# Designing a minibinder against ribonuclease VapC

The target is VapC, a bacterial toxin that cleaves RNA. The site is mostly helical, with hydrophobic patches bordered by charged residues and loops.

Target sequence: MIVLDTAIVMELIRPEPHRQVMQWLDMQDANQLALTAVTVTELFSAVQALPDPQRQRRVQEALLALLNEEFAERLLPFDAHCALRAAALQADHRRQGVSLDQATLYTAAICLHHQAQLATRQPLDFAHCGLVTVNPWGEQGKPRFHEEAAEYFVMSRK

The starting binder has 66 residues and three helices: MGLSRAVREFRERYGDQADYRSLITPIVKNKYKAKLAEMRAAGASEEEERELYREFLRELRERLNN

A model of the two together, with the target as the first chain:
Amino acid sequence: MIVLDTAIVMELIRPEPHRQVMQWLDMQDANQLALTAVTVTELFSAVQALPDPQRQRRVQEALLALLNEEFAERLLPFDAHCALRAAALQADHRRQGVSLDQATLYTAAICLHHQAQLATRQPLDFAHCGLVTVNPWGEQGKPRFHEEAAEYFVMSRK
Amino acid sequence: MGLSRAVREFRERYGDQADYRSLITPIVKNKYKAKLAEMRAAGASEEEERELYREFLRELRERLNN
């Protein structure tokens, strides 16, 4: 299972998407691709920023239809199991003098709960979360395991 | 294979550059704001905040260009 972050979904709907990212997506088994509830929140919150209410409604309906068609049973919730993982992950980061933003924390917790890889444009945001990440824009989308890469910069603050 | 008819239909009907810019801008901006808030709570230096801002501007420019 590979969780796609919000940046990947935005590239999907981009008028002229990045060729390398689309090639990477075409290589994947569609049944192995998932989204998180965090990404759903971010996408539909962005729709609320559209200035025209009629256009906003049409874009919202189309985006929901796209997500349901492509990701139906693979929209991963933030449930109680994810919450326990998020709490432990946050405590671990805070002991190292690091604080993750909530979206990053919850996305990481969902991925850990499902033993999923994360496709992201910003792999360093997840560098010490114990995830395998892939950046479709870089290194031809090869998976990387990040455990302590971010400690190099962030840990020095304490 | 190939991402579906729904993706192609979305791009054909709603893949307008103005709609993309209106969707991506708050996503990138809210991510920056969330990171900045956590960075400040952790006691970030002014230089670290300036570097985050430069990263935000690069991200926004890259996502809006094309």

All structures and effects on binding here are computed, with none measured at the bench. Each round mutates the best design so far, called the reference.

## Round 1

What do I27T, E38R and N65R do together?

Result: A large predicted loss. No reliable pose emerges, so the cause is unclear. In helix 2, Ile27 had packed against target Thr6, Met10 and Ala46, and Glu38 against the target's Ser99–Asp101 loop. Asn65's backbone had hydrogen-bonded to target Arg14.

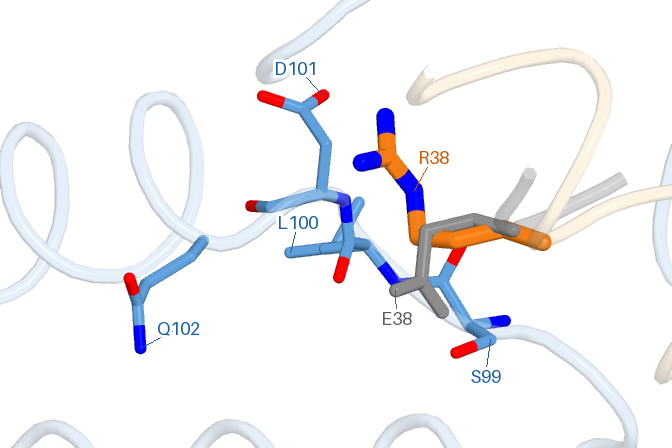
E38R, overlaid on the earlier pose, beside target Ser99, Leu100 and Asp101, with the old side chain gray, the new one orange and target residues blue. In every panel, a dashed line is a polar contact in that particular model; a bond that most other predictions lack is treated as absent in the text.

## Round 2

How do F10L and E59D fare?

Result: Predicted affinity falls. In helix 1, the smaller Leu10 keeps target Ile13 and Ala62 but loses Leu63 and Leu66. In helix 3, Asp59 trades a salt bridge with target Arg121 for a hydrogen bond to Gln122. Either change could be responsible.

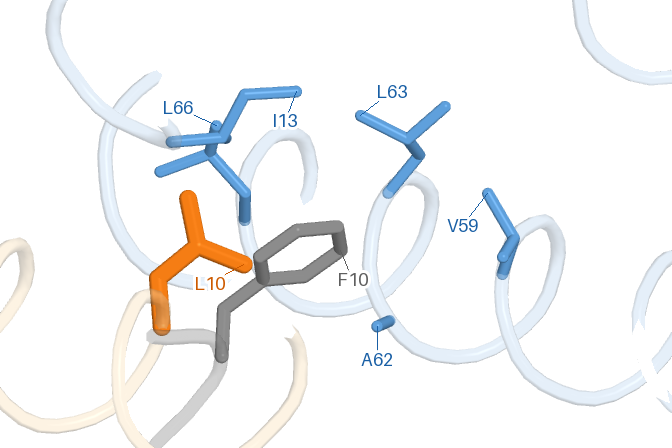
F10L near target Ile13, Ala62, Leu63 and Leu66.

## Round 3

What follows from A6S and Y20W?

Result: A predicted gain, and the pair enters the reference. Ser6's hydroxyl hydrogen-bonds to target Glu69 and Glu70, which alanine's methyl cannot do. In helix 2, Trp20 keeps tyrosine's packing on target Met10, Arg14 and Pro15, reaches Ile13 and hydrogen-bonds to Met10's backbone. Both plausibly help.

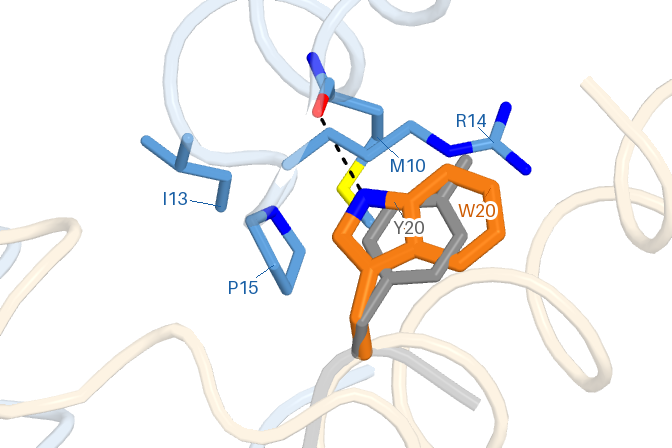
Y20W with target Met10, Ile13, Arg14 and Pro15.

## Round 4

What happens with F10I and E38D?

Result: The pair is predicted to destabilize the complex greatly. The binder shifts, and its branched Ile10 loses target Ile13 and Leu63 while picking up Ala65. The shorter Asp38 gives up target Ser99 and Leu100, touching Asp101 and the Gln102 backbone. Disturbing both patches may explain the shift.

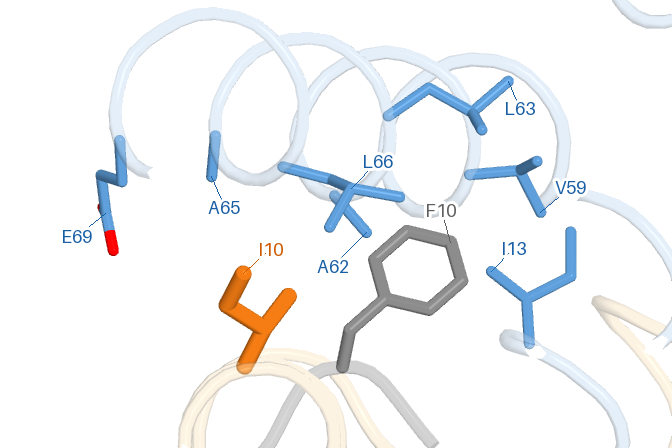
F10I near target Ile13, Ala62, Ala65 and Leu66.

## Round 5

And if E38D comes with D19P and L64R?

Result: Predicted affinity falls sharply. The pose is too uncertain to read. Proline cannot make Asp19's salt bridge with target Arg55 and may strain helix 2, while Leu64 had only grazed target Arg14. Asp38 is again a suspect.

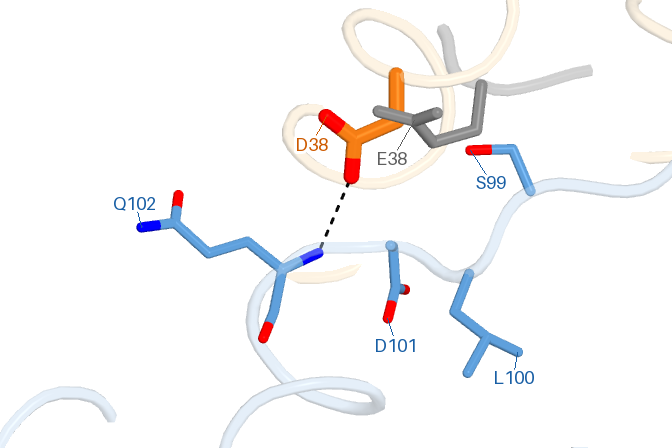
E38D beside target Ser99, Leu100 and Asp101.

## Round 6

Where do R11L and E38A lead?

Result: To a large predicted loss. Arg11, in helix 1, had hydrogen-bonded to the backbone of target Leu12 and Arg14. Leucine's side chain cannot, and in a shifted pose it lies against target Ala46. Ala38 has no lasting target contact, so either mutation may have removed an anchor.

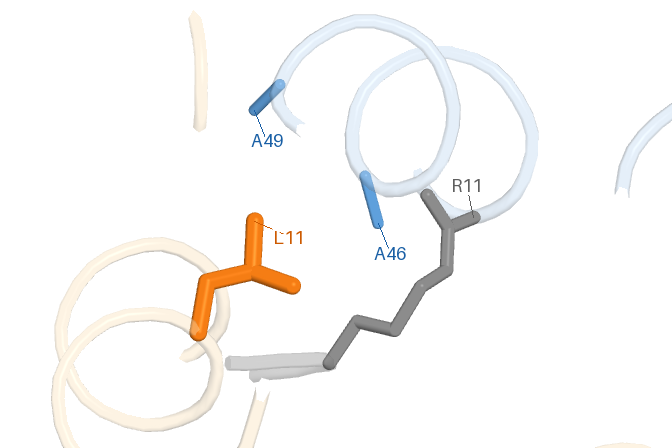
R11L near target Ala46 and Ala49, with the old binder overlaid on the new pose.

## Round 7

How does the complex respond to S22E, I27L and E62Q?

Result: Predicted affinity drops steeply. Yet Glu22 gains a salt bridge with target Arg55, Leu27 adds target Glu42 to isoleucine's contacts, and Gln62 settles against target Arg121. Although some packing is lost elsewhere, the contacts do not explain so large a fall.

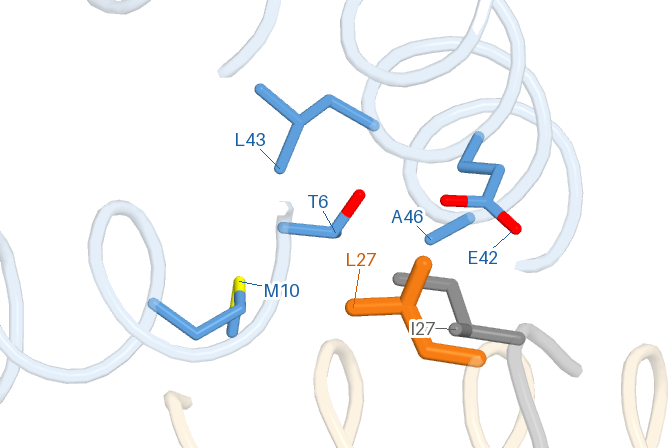
I27L among target Thr6, Met10, Glu42 and Ala46.

## Round 8

What do Y14L, D19A and P26Y bring?

Result: They are predicted to stabilize the complex, and all three join the reference. Leu14 keeps only target Val59 of tyrosine's partners, and Ala19 surrenders the salt bridge to target Arg55. Tyr26 adds target Ser45 to proline's contacts with Ala46 and Ala49. Replacing a proline within helix 2 may also steady it, though no mutation is tested alone.

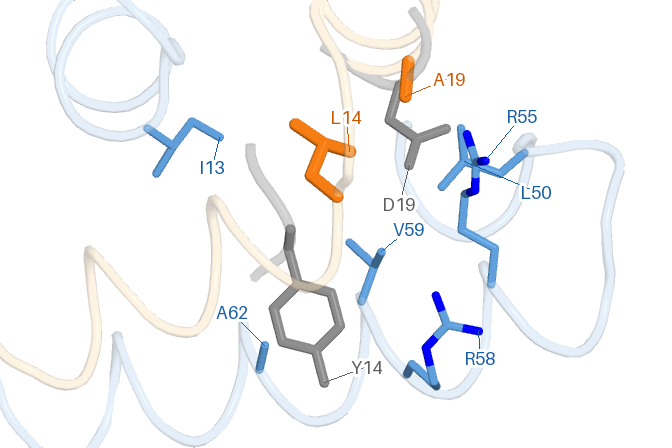
Y14L and D19A near target Leu50, Arg55, Arg58 and Val59.

## Round 9

What about F10L, this time with R13E?

Result: Predicted affinity holds about level, and the reference stands. Leu10 keeps phenylalanine's contacts apart from target Val59. Reversing the charge at binder position 13 swaps a salt bridge with target Glu61 for one with Arg58, suggesting that this mixed patch accepts either sign.

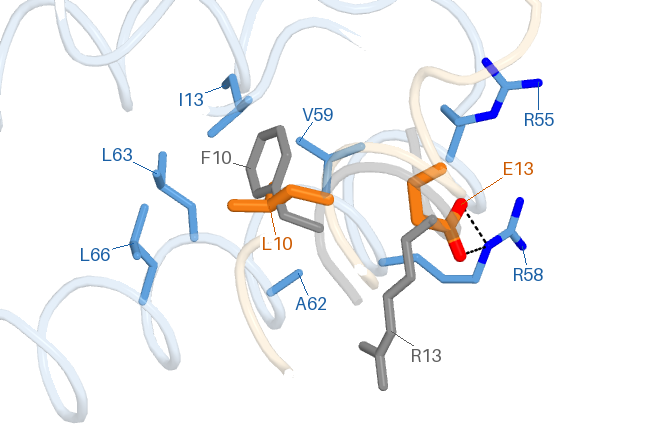
F10L and R13E near target Ile13, Arg58, Val59 and Ala62.

## Round 10

Do I27V and E48A make a difference?

Result: Hardly any is predicted. The smaller Val27 retains target Thr6 but loses Met10 and Ala46, and Glu48 had merely brushed target Lys158. Valine shares isoleucine's greasy, beta-branched character, which may matter more here than reach.

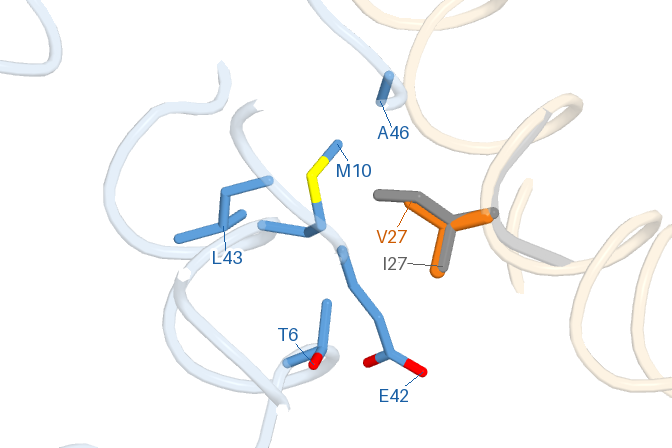
I27V near target Thr6, Met10 and Ala46.

## Round 11

What is the effect of E38L with L64K?

Result: Predicted binding is essentially unchanged. Leu38 loses the hydrogen bond to target Ser99 but still packs along Ser99, Leu100 and Asp101, so the acid appears dispensable. Lys64 keeps its hydrogen bond to target Arg14, which comes from the binder's backbone.

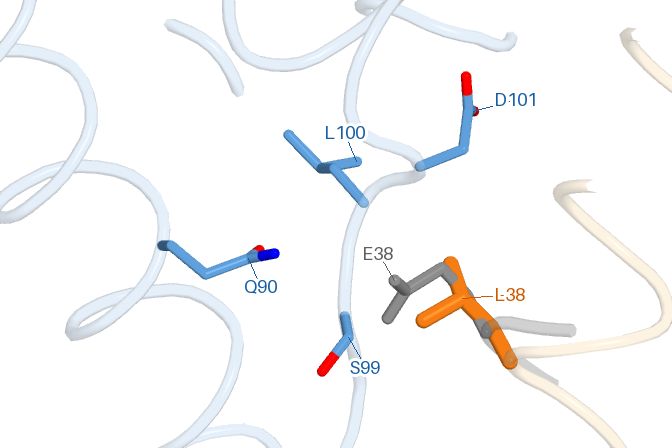
E38L against target Ser99, Leu100 and Asp101.

## Round 12

How do K31M and E38I compare?

Result: They leave predicted affinity about where it was. Met31 forfeits lysine's salt bridge with target Asp125, while Ile38 covers the same loop as glutamate. Packing there probably matters, since aspartate and alanine lose it, although arginine's result warns that bulk alone may not suffice.

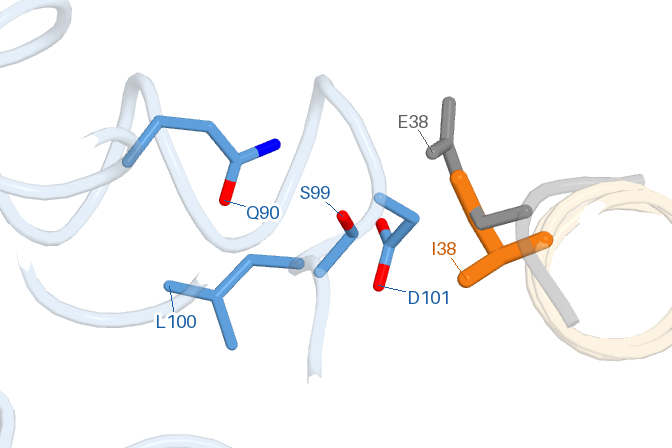
E38I against target Ser99, Leu100 and Asp101.

## Round 13

What comes of D16P and E62Q?

Result: Neither a predicted gain nor a loss. In the loop after helix 1, Pro16 replaces a salt bridge to target Arg55 with packing. Gln62 again rests on target Arg121. Its tolerance here points to S22E or I27L as the likelier trouble in round 7.

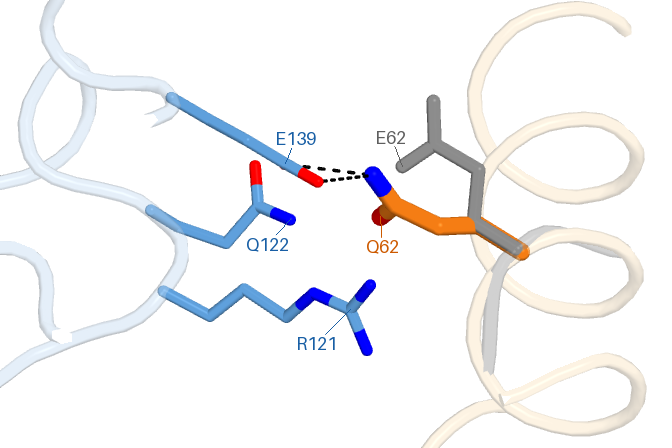
E62Q near target Arg121 and Gln122.

## Round 14

What changes with R5K, R13L and D16G?

Result: Little, in predicted affinity. Binder position 5 has no stable target contact with either side chain. Leu13 loses arginine's polar bonds but packs on target Arg58 and Val59, and Gly16 drops the bridge to target Arg55. These salt bridges seem to contribute little, perhaps because water competes for them.

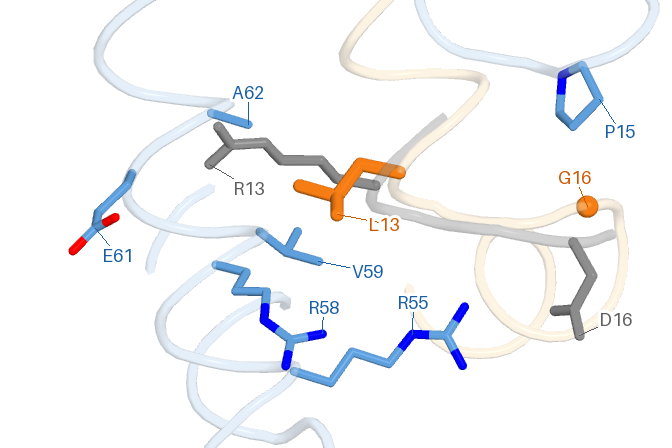
R13L and D16G near target Pro15, Arg55, Arg58 and Glu61.

## Round 15

What if F10L is paired with R63M?

Result: Predicted affinity rises, and this becomes the reference. Leu10 keeps target Ile13, Val59, Ala62 and Leu63, losing Leu66. In helix 3, Met63 preserves arginine's packing on target Ala7 and Arg121 without putting a positive charge beside Arg121. Since F10L brought no predicted gain in its other pairings, relief of that repulsion is the likelier cause.

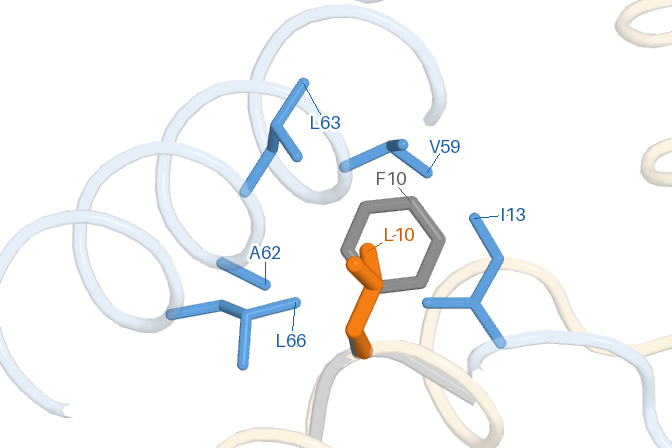
F10L among target Ile13, Val59, Ala62 and Leu63.

## Round 16

How do R13Q and L23N perform?

Result: The predicted loss is large. No dependable pose remains. Leu23, in helix 2, had nestled among target Met10, Ala46, Val47 and Leu50, an oily setting ill suited to asparagine's amide. Binder position 13 has tolerated glutamate and leucine, so suspicion falls mainly on L23N.

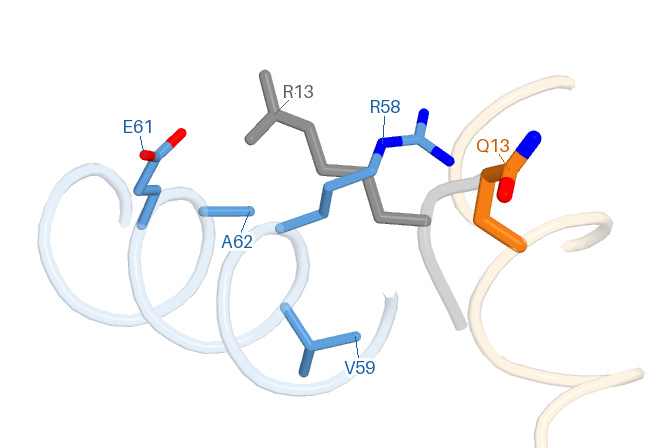
R13Q, overlaid on the earlier pose, near target Arg58, Val59, Glu61 and Ala62.

## Round 17

What do L23K and M63Q do?

Result: They are predicted to destabilize the complex severely. The binder cannot be placed with confidence. Lys23 would push a charge into the same hydrophobic patch, a plausible cause, though replacing Met63 beside target Ala7 and Arg121 may also contribute.

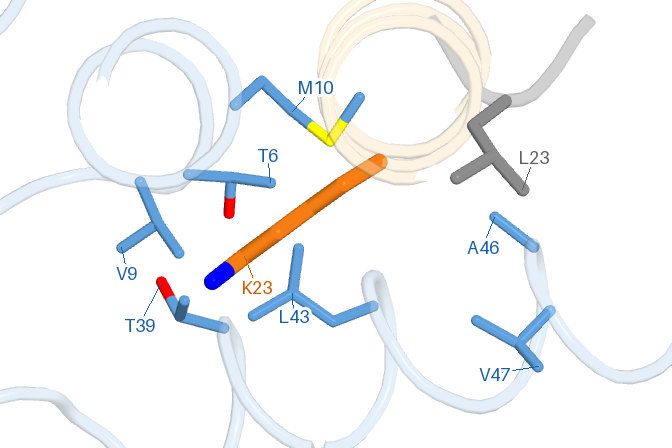
L23K, overlaid on the earlier pose, near target Met10, Ala46 and Val47.

## The final design

The best design comes from round 15 and carries A6S, F10L, Y14L, D19A, Y20W, P26Y and R63M. It shows a large predicted gain over the start, with a confidently modelled interface.

Final sequence: MGLSRSVRELRERLGDQAAWRSLITYIVKNKYKAKLAEMRAAGASEEEERELYREFLRELREMLNN

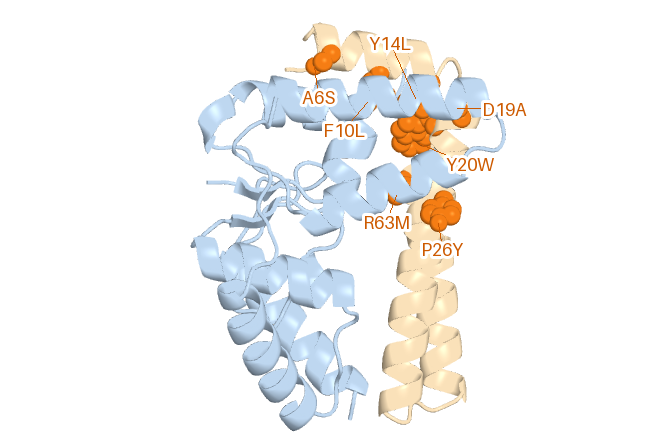
The final complex, with the target pale blue, the binder pale orange and side chains that differ from the start as orange spheres.

## What does this target want from a binder?

The predictions favor hydrophobic packing around target Met10, Ile13 and Ala46, though every mutation was judged in company. On the binder, that means tryptophan at 20, leucine at 23, tyrosine at 26 and isoleucine or valine at 27. Leucine or phenylalanine at 10 and leucine at 14 suit the patch around target Val59.

Around that core, the predictions favor binder Ser6 near target Glu70, Arg11 bonding to the target backbone, and uncharged Met63 beside target Arg121. Binder position 38 does best with glutamate, leucine or isoleucine against the target's Ser99–Asp101 loop. Salt bridges from binder positions 13, 16, 19 and 31 appear optional.

The clearest things to avoid are polar or charged residues at binder position 23, and alanine, aspartate or arginine at 38. Isoleucine at 10, leucine at 11, and threonine or leucine at 27 also warrant caution, as each appears only in a design with a large predicted loss.